The target is a bacterial DUF192 domain-containing protein, or possibly one domain of it, with the sequence MILRNSRTGAALAVRVERASTVLGRTRGLLGRSGLPQGEALLLEPCASIHTLFMRFPIDAVFLSRELLVVRAISALRPWRATRFHRGAAMAVELPEGTLARTGTREGDLLELEV

The starting design is a 73-residue helical minibinder with the sequence QFKKEAREYVKANAKAYKEVFGPLLDLSTEEGRANYRRIKNMVDEPPEEGEDPEDYVNDREYRLFLIEIAENQ

Structure prediction before any mutation:
Amino acid sequence: MILRNSRTGAALAVRVERASTVLGRTRGLLGRSGLPQGEALLLEPCASIHTLFMRFPIDAVFLSRELLVVRAISALRPWRATRFHRGAAMAVELPEGTLARTGTREGDLLELEV
Amino acid sequence: QFKKEAREYVKANAKAYKEVFGPLLDLSTEEGRANYRRIKNMVDEPPEEGEDPEDYVNDREYRLFLIEIAENQ
Repeated sequence: MILRNSRTGAALAVRVERASTVLGRTRGLLGRSGLPQGEALLLEPCASIHTLFMRFPIDAVFLSRELLVVRAISALRPWRATRFHRGAAMAVELPEGTLARTGTREGDLLELEV
Repeated sequence: QFKKEAREYVKANAKAYKEVFGPLLDLSTEEGRANYRRIKNMVDEPPEEGEDPEDYVNDREYRLFLIEIAENQ
């Protein structure tokens, strides 16, 4: 799956993993030393994330069911918890710097390409 | 408001939390003891430079639940 910003045309990720089970969403990126450029973890359903036990910062987007960016957080540090985002149906964990590289911001529409 | 939402979230997902985080908080291991000490010694930190305080909430409820896992397994 490829995640792309419809406005800028830039790909946020070219290999998106989906975590849709309670266990998979709870595990998240735990145990990893990093998230490679071009990869992403999509958590669905999800309205809040935390980075407890993580070892590296990430970028994060909270998306509506229609893939509208409800909130975008650059460089979310380890040992943090976000608020619960009203309107978010999913969250995507991305390599640090992805939002800046792609010009992705609140209100943008994203696309998932199979 | 967040405290209530976080409490309800961890309660609803308690089994998954114990399965994922229990091994990381195994007090029979040095890694588990180090993680436990880190969590017990954490205090609510102010936002660091560059962080938007409206993005983050106090993670106290998550930490309290993790402490419970460590101490009761």

The site on the target includes a helical stretch (Val22, Leu23, Thr26, Arg27), a cluster of loop residues (Leu30, His50, Leu52, Phe53), strand residue Arg71 and an arginine-rich loop running from Arg77 to Phe84. The binder meets it with three helices and an acidic loop. All structures and effects on binding come from prediction, so they are plausible estimates rather than measurements. Each trial alters the baseline, the best design so far, and is compared with it.

In terms of predicted binding, Tyr17Phe, in the binder's first helix, is an improvement over the starting design. The tyrosine lies against target Thr26 and hydrogen-bonds to target His50. Phenylalanine keeps only the Thr26 contact, while binder Phe21 now reaches target Leu52. The hydroxyl seems dispensable in these largely nonpolar surroundings, and this variant becomes the baseline.

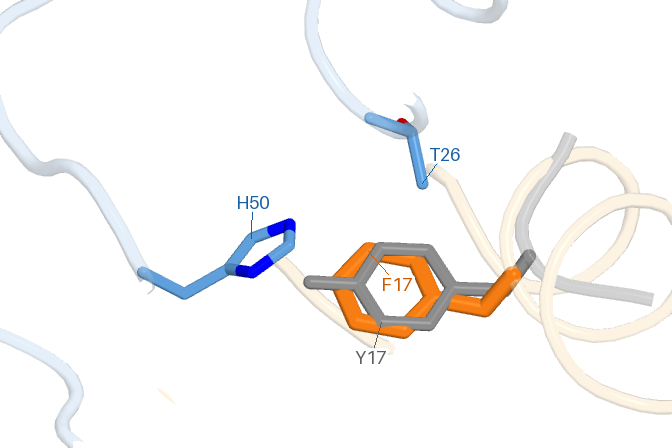
Tyr17Phe beside target Thr26 and His50, with the old side chain gray, the new one orange and target residues blue. Each close-up shows one of several predicted models, with close polar atoms joined by dashes; only those that persist from model to model count as bonds in the text.

With Glu19Arg and Tyr62Trp in place, modelled binding is weaker than for the baseline. Arginine keeps the contact with target Leu23. In the third helix, tryptophan retains target Leu52 and Ala81 but loses His50. The larger ring may fit poorly, though the charge reversal could also contribute.

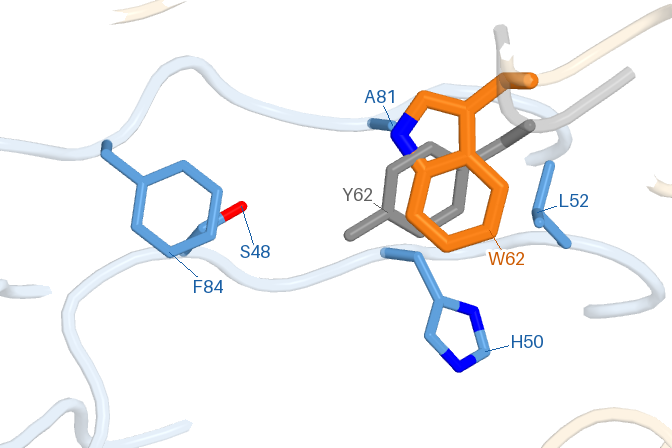
Tyr62Trp among target His50, Leu52 and Ala81.

The variant carrying Tyr9Phe, Glu19Pro and Tyr56His is predicted to bind less well. Phe9 still meets target Phe84, but proline, which tends to disrupt helices, only grazes target Leu23. Histidine gives up the tyrosine's contacts with target Leu76 and Arg80. Either loss could matter.

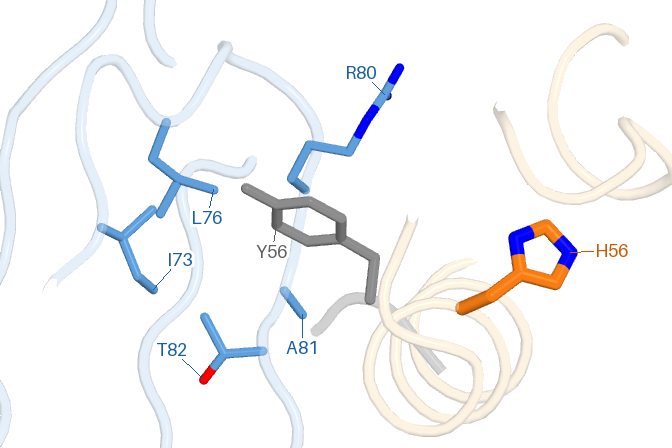
Tyr56His near target Leu76 and Arg80.

For Leu25Lys with Asp59Glu, the computed effect is strongly unfavorable. The baseline has Leu25 against target Phe53, while Asp59 forms a salt bridge with target Arg80 and a hydrogen bond to the Ala81 backbone. The variant cannot be placed reliably, so its contacts are unknown. A charge beside Phe53 is a plausible cause.

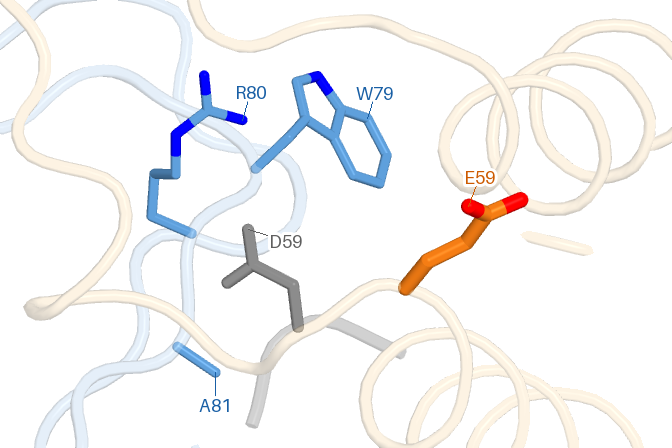
Asp59Glu near target Arg80 and Ala81, with the variant laid onto the earlier design's pose.

Asn35Val with Leu66Glu is a large step backward in predicted binding. Valine, in the second helix, still touches target Phe53, but glutamate abandons the leucine's contacts with target Leu52 and Phe53. A carboxylate probably suits this hydrophobic patch badly, although valine's share is not separated.

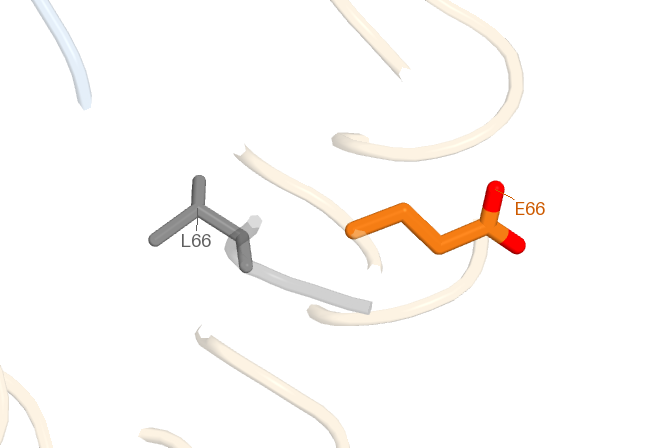
Leu66Glu, with the old binder laid onto the new pose and no target residue close enough to draw.

With Val20Lys and Leu24Ile, binding is expected to be much weaker. In the baseline, Val20 rests against target Thr26 and Arg27, and Leu24 against target Leu30 and Phe53. No dependable arrangement emerges for the variant. Lysine near Arg27 may be repelled, but this is only an inference.

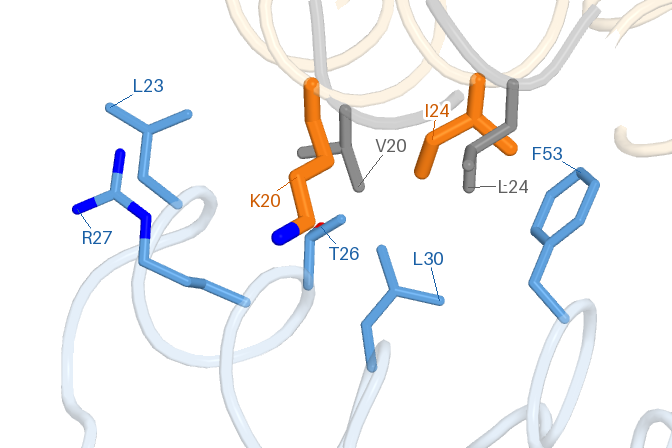
Val20Lys and Leu24Ile with target Thr26, Arg27, Leu30 and Phe53.

The Glu5Met, Tyr56Leu and Asn58Trp variant is judged a poorer binder in the model. Met5 preserves the contact with target Phe84, while Leu56 keeps target Arg80 but loses Leu76. Asn58 contacts target Ala81 and hydrogen-bonds to the Thr82 backbone, whereas tryptophan merely brushes Trp79. The hold on this target loop appears to loosen.

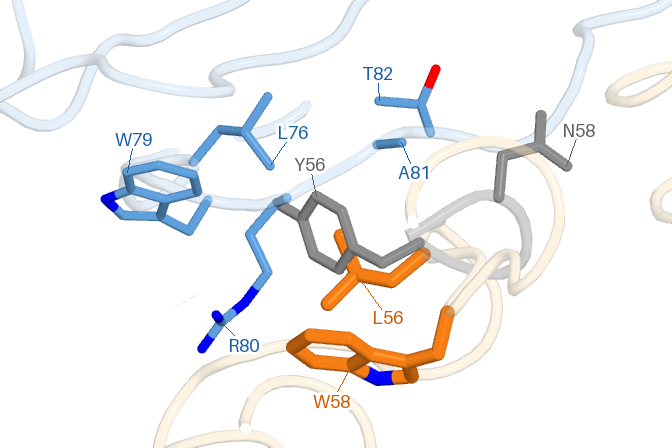
Asn58Trp and Tyr56Leu near target Leu76, Trp79, Arg80 and Thr82, with the old binder laid onto the new pose.

The prediction for Asn13Val with Phe21Leu is markedly unfavorable. Valine maintains the contact with target Val22. Phe21, however, spans target Thr26, Leu30, His50, Leu52 and Phe53, and leucine reaches only Phe53. Binder Glu5 and Tyr9 also part from target Phe84. The broad aromatic ring probably anchors the first helix.

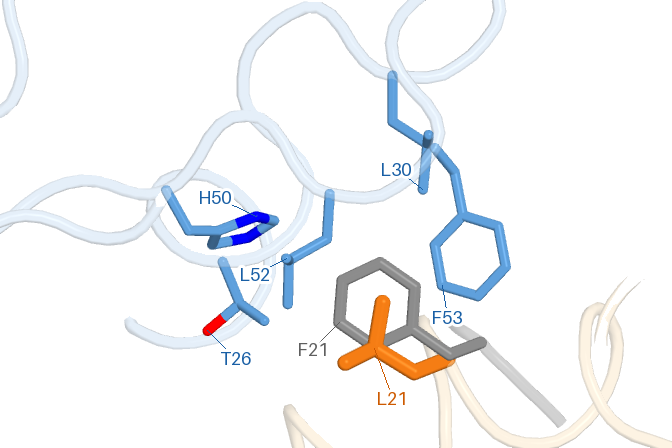
Phe21Leu among target Thr26, Leu30, His50, Leu52 and Phe53.

Together, Ala6Leu, Arg38Met and Pro47Val are a step backward in computed binding. Leu6 makes fuller contact with target Phe84, Met38 stays against target Trp79, and Val47 loses proline's marginal contact with target Arg80. Elsewhere, binder Leu24 leaves target Leu30 and binder Met42 leaves Trp79. These mixed shifts identify no single cause.

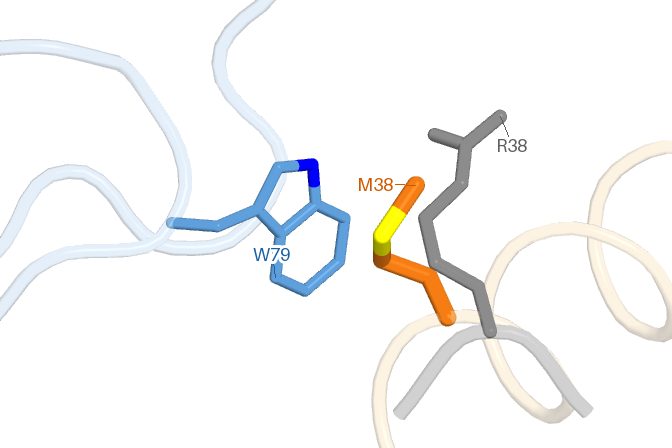
Arg38Met beside target Trp79.

With Asn13Val, Met42Trp and Tyr62Leu, predicted binding is about the same, and the baseline stays. Where methionine touches only target Trp79, tryptophan adds Leu52, Arg80, Ala81 and a hydrogen bond to the Trp79 backbone. Leu62 keeps target Leu52 but drops His50 and Ala81, so gains and losses may cancel. Val13 again meets target Val22 and seems tolerated, which points to Phe21Leu as the earlier problem.

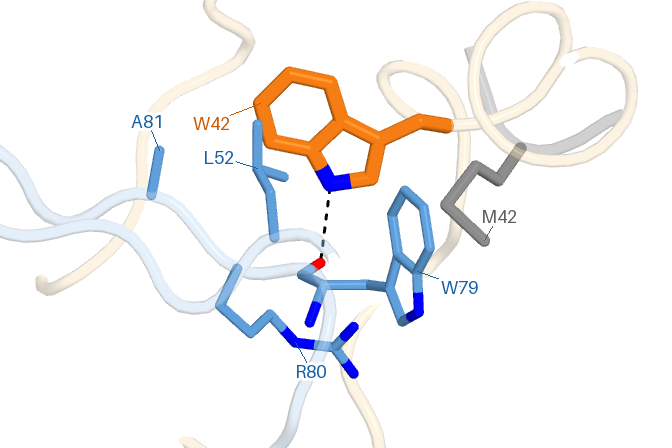
Met42Trp with target Leu52, Trp79, Arg80 and Ala81.

The Phe17Ile variant is predicted to bind more weakly. Isoleucine scarcely reaches target Thr26, against which the ring sits. Hydrophobicity alone is evidently insufficient, and a shorter, branched side chain probably leaves space unfilled.

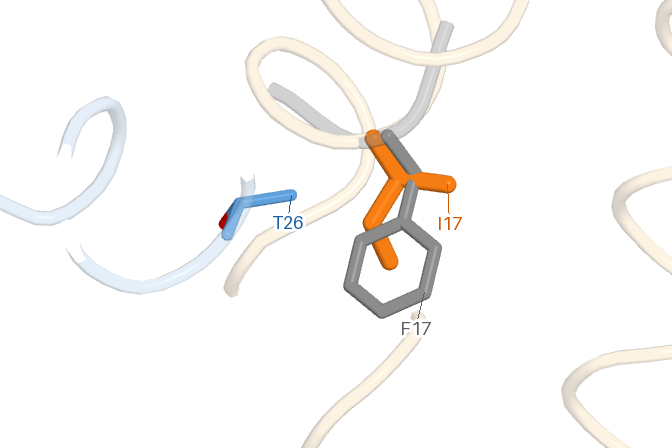
Phe17Ile beside target Thr26.

The combination of Glu19Met, Leu25Val and Ile39Phe has a strongly unfavorable modelled effect. Met19 and Val25 retain target Leu23 and Phe53, respectively, and Phe39 extends from target Trp79 to Leu52 and Phe53. The contacts do not explain the result, and show that touching more residues need not help.

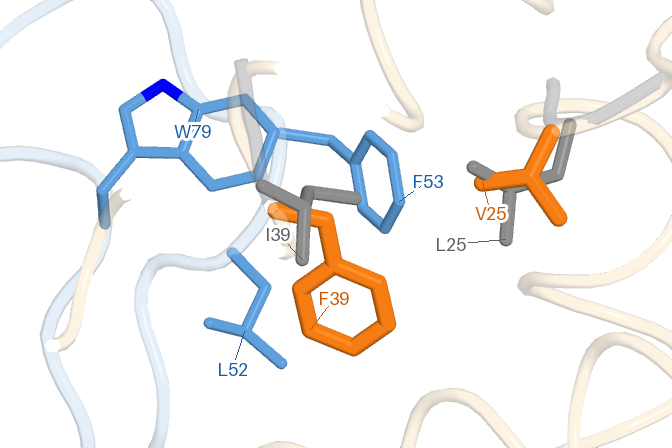
Ile39Phe and Leu25Val around target Leu52, Phe53 and Trp79.

Leu24Ile with Tyr56Phe sets predicted binding back. Isoleucine keeps target Leu30 and Phe53, and phenylalanine adds target Thr82 to Leu76 and Arg80. Binder Phe21, however, loses target Thr26 and Leu52. Branching close to the backbone at position 24 may displace that nearby ring, though neither change is tested alone.

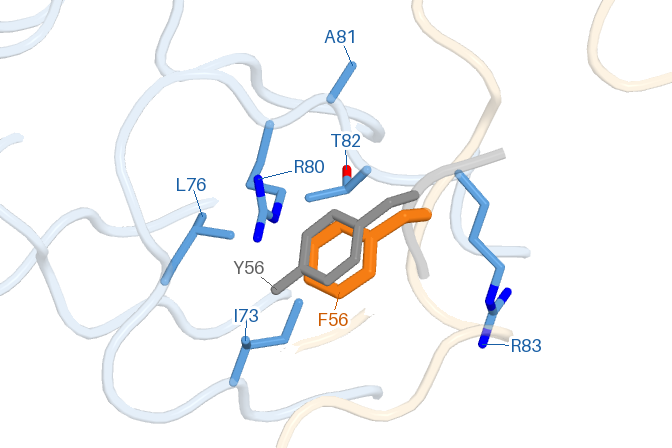
Tyr56Phe with target Leu76, Arg80 and Thr82.

With Tyr9Phe, Arg38Met and Asn58Asp, expected binding is essentially unchanged, and none is retained. Phe9 and Met38 preserve their contacts with target Phe84 and Trp79. Aspartate loses the hydrogen bond to the target Thr82 backbone and only skims residues 82 to 84, suggesting that this bond is not essential.

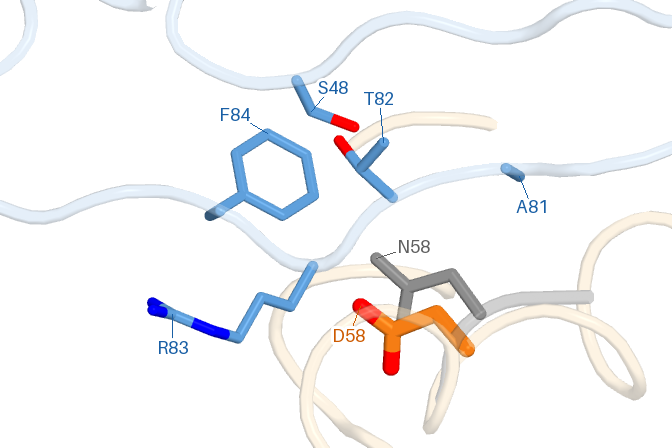
Asn58Asp near target Thr82, Arg83 and Phe84.

The Val57Ala and Asp59Tyr variant is predicted to bind better. Alanine gives up valine's contact with target Arg83, which now meets binder Glu54 and forms a salt bridge with binder Asp52. Tyrosine replaces aspartate's salt bridge and hydrogen bond with packing against target Arg80 and Ala81. Aromatic rings can lie favorably along arginine, and the smaller alanine may let Arg83 find other partners. Both changes enter the baseline, with the credit undivided.

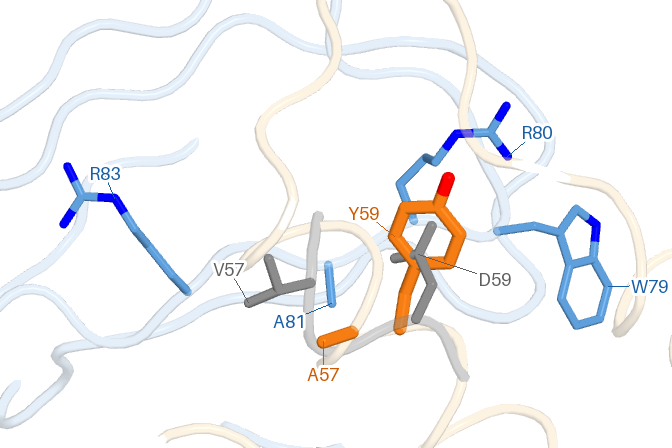
Asp59Tyr and Val57Ala with target Arg80, Ala81 and Arg83.

For Glu48Asp, Asn58Met and Tyr62Leu, the computed effect is favorable. Asp48, in the acidic loop, preserves salt bridges to target Arg77 and Arg80. Methionine forgoes the backbone hydrogen bond but lies along target Ala81, Thr82 and Phe84, while Leu62 keeps only target Leu52. The flexible methionine may cover Ala81 as the tyrosine withdraws from it. All three changes are carried forward.

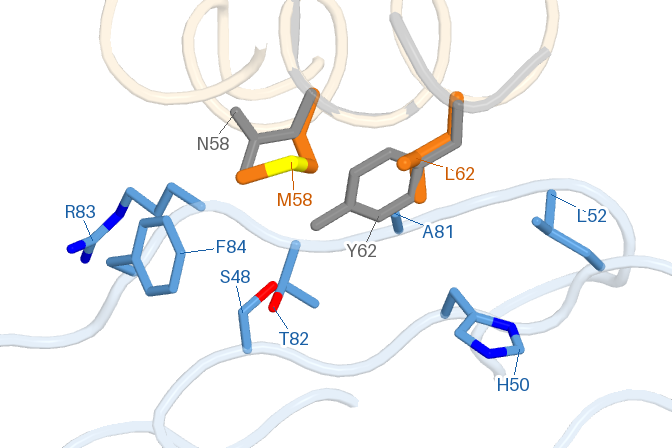
Asn58Met and Tyr62Leu with target Leu52, Ala81, Thr82 and Phe84.

Leu25Phe is a loss in predicted binding relative to this baseline. The ring still meets target Phe53, but binder Leu66 loses that residue and binder Phe21 loses target Thr26. Extra bulk may push these neighbors aside. Since the lysine and valine variants also fare poorly, albeit alongside other changes, leucine's particular shape seems to matter.

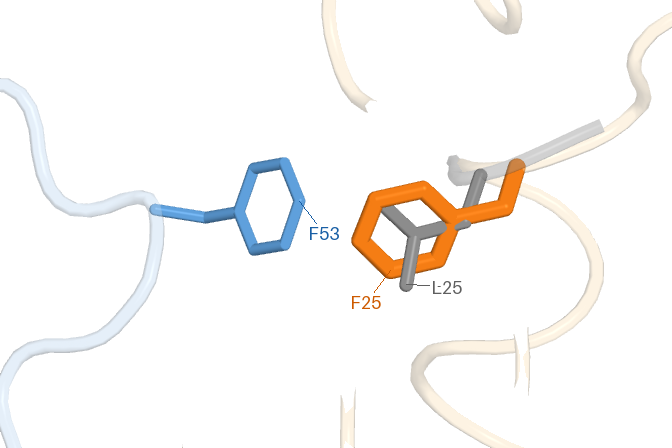
Leu25Phe beside target Phe53.

With Phe17Glu, modelled binding is weaker. In this baseline the ring contacts target Thr26 and Leu52, whereas glutamate makes only glancing contact with Thr26. As with isoleucine, losing the ring's surface probably costs packing, here with a charge added.

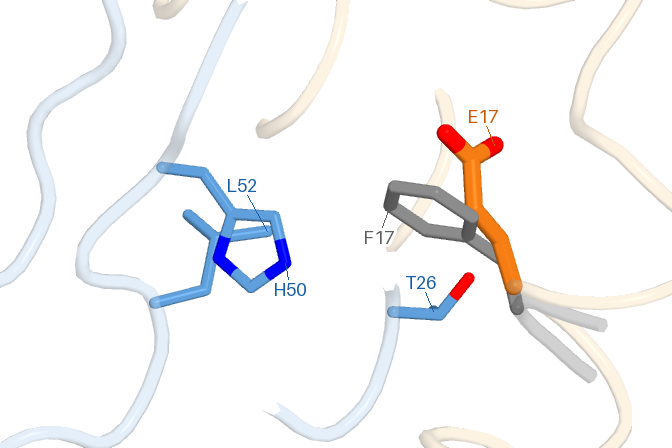
Phe17Glu near target Thr26, His50 and Leu52.

The Asn13Ile, Asn35Ile and Met42Leu variant is predicted to bind far more weakly. Ile13 gains faint contacts with target Val22 and Thr26, Ile35 stays against target Phe53, and Leu42 moves from target Trp79 to Arg80. The whole binder shifts, separating its Leu24 from target Leu30 and its Leu25 from target Phe53. Both variants with a branched residue at position 35 fare badly, but neither isolates it.

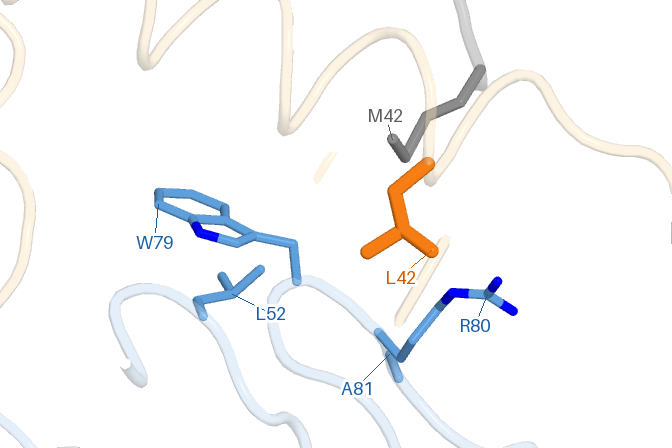
Met42Leu near target Trp79 and Arg80, with the old binder laid onto the new pose.

The best design overall carries Tyr17Phe, Glu48Asp, Val57Ala, Asn58Met, Asp59Tyr and Tyr62Leu. It is predicted to bind far better than the starting design, with a confidently modelled interface, and its sequence is QFKKEAREYVKANAKAFKEVFGPLLDLSTEEGRANYRRIKNMVDEPPDEGEDPEDYAMYRELRLFLIEIAENQ

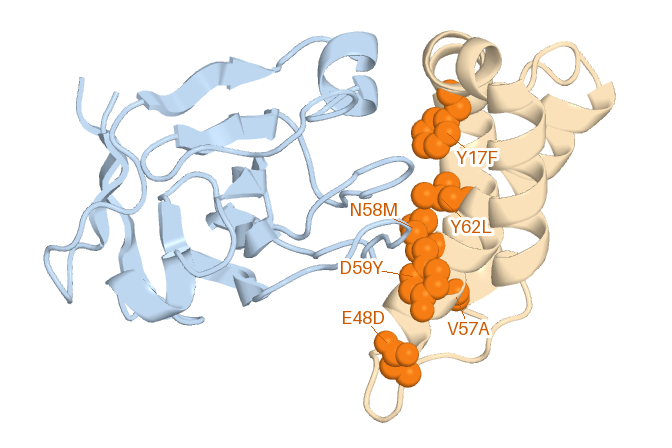
The whole final complex, with the target pale blue, the binder pale orange and side chains that differ from the start as orange spheres.

The predictions favor a closely fitted hydrophobic center against target Thr26, Leu30, Leu52 and Phe53. On the binder, this means phenylalanine at positions 17 and 21, valine at 20, and leucine at 24, 25 and 66. The evidence is most direct at 17 and 25, where changes are tested singly. Along the target's arginine-rich loop, the preferred combination is a small residue at binder position 57, methionine at 58, tyrosine at 59 and leucine at 62. Binder Arg38, Ile39 and Met42 cover target Trp79, while acidic residues at 48, 51, 52 and 55 pair with the target's arginines.

The same predictions argue against charge in the hydrophobic center, smaller replacements for its two rings, and extra bulk at position 25. More tentatively, they favor keeping Asn35 and Tyr56, since every variant altering either loses ground. Shape appears to count for more than added contacts or any single hydrogen bond.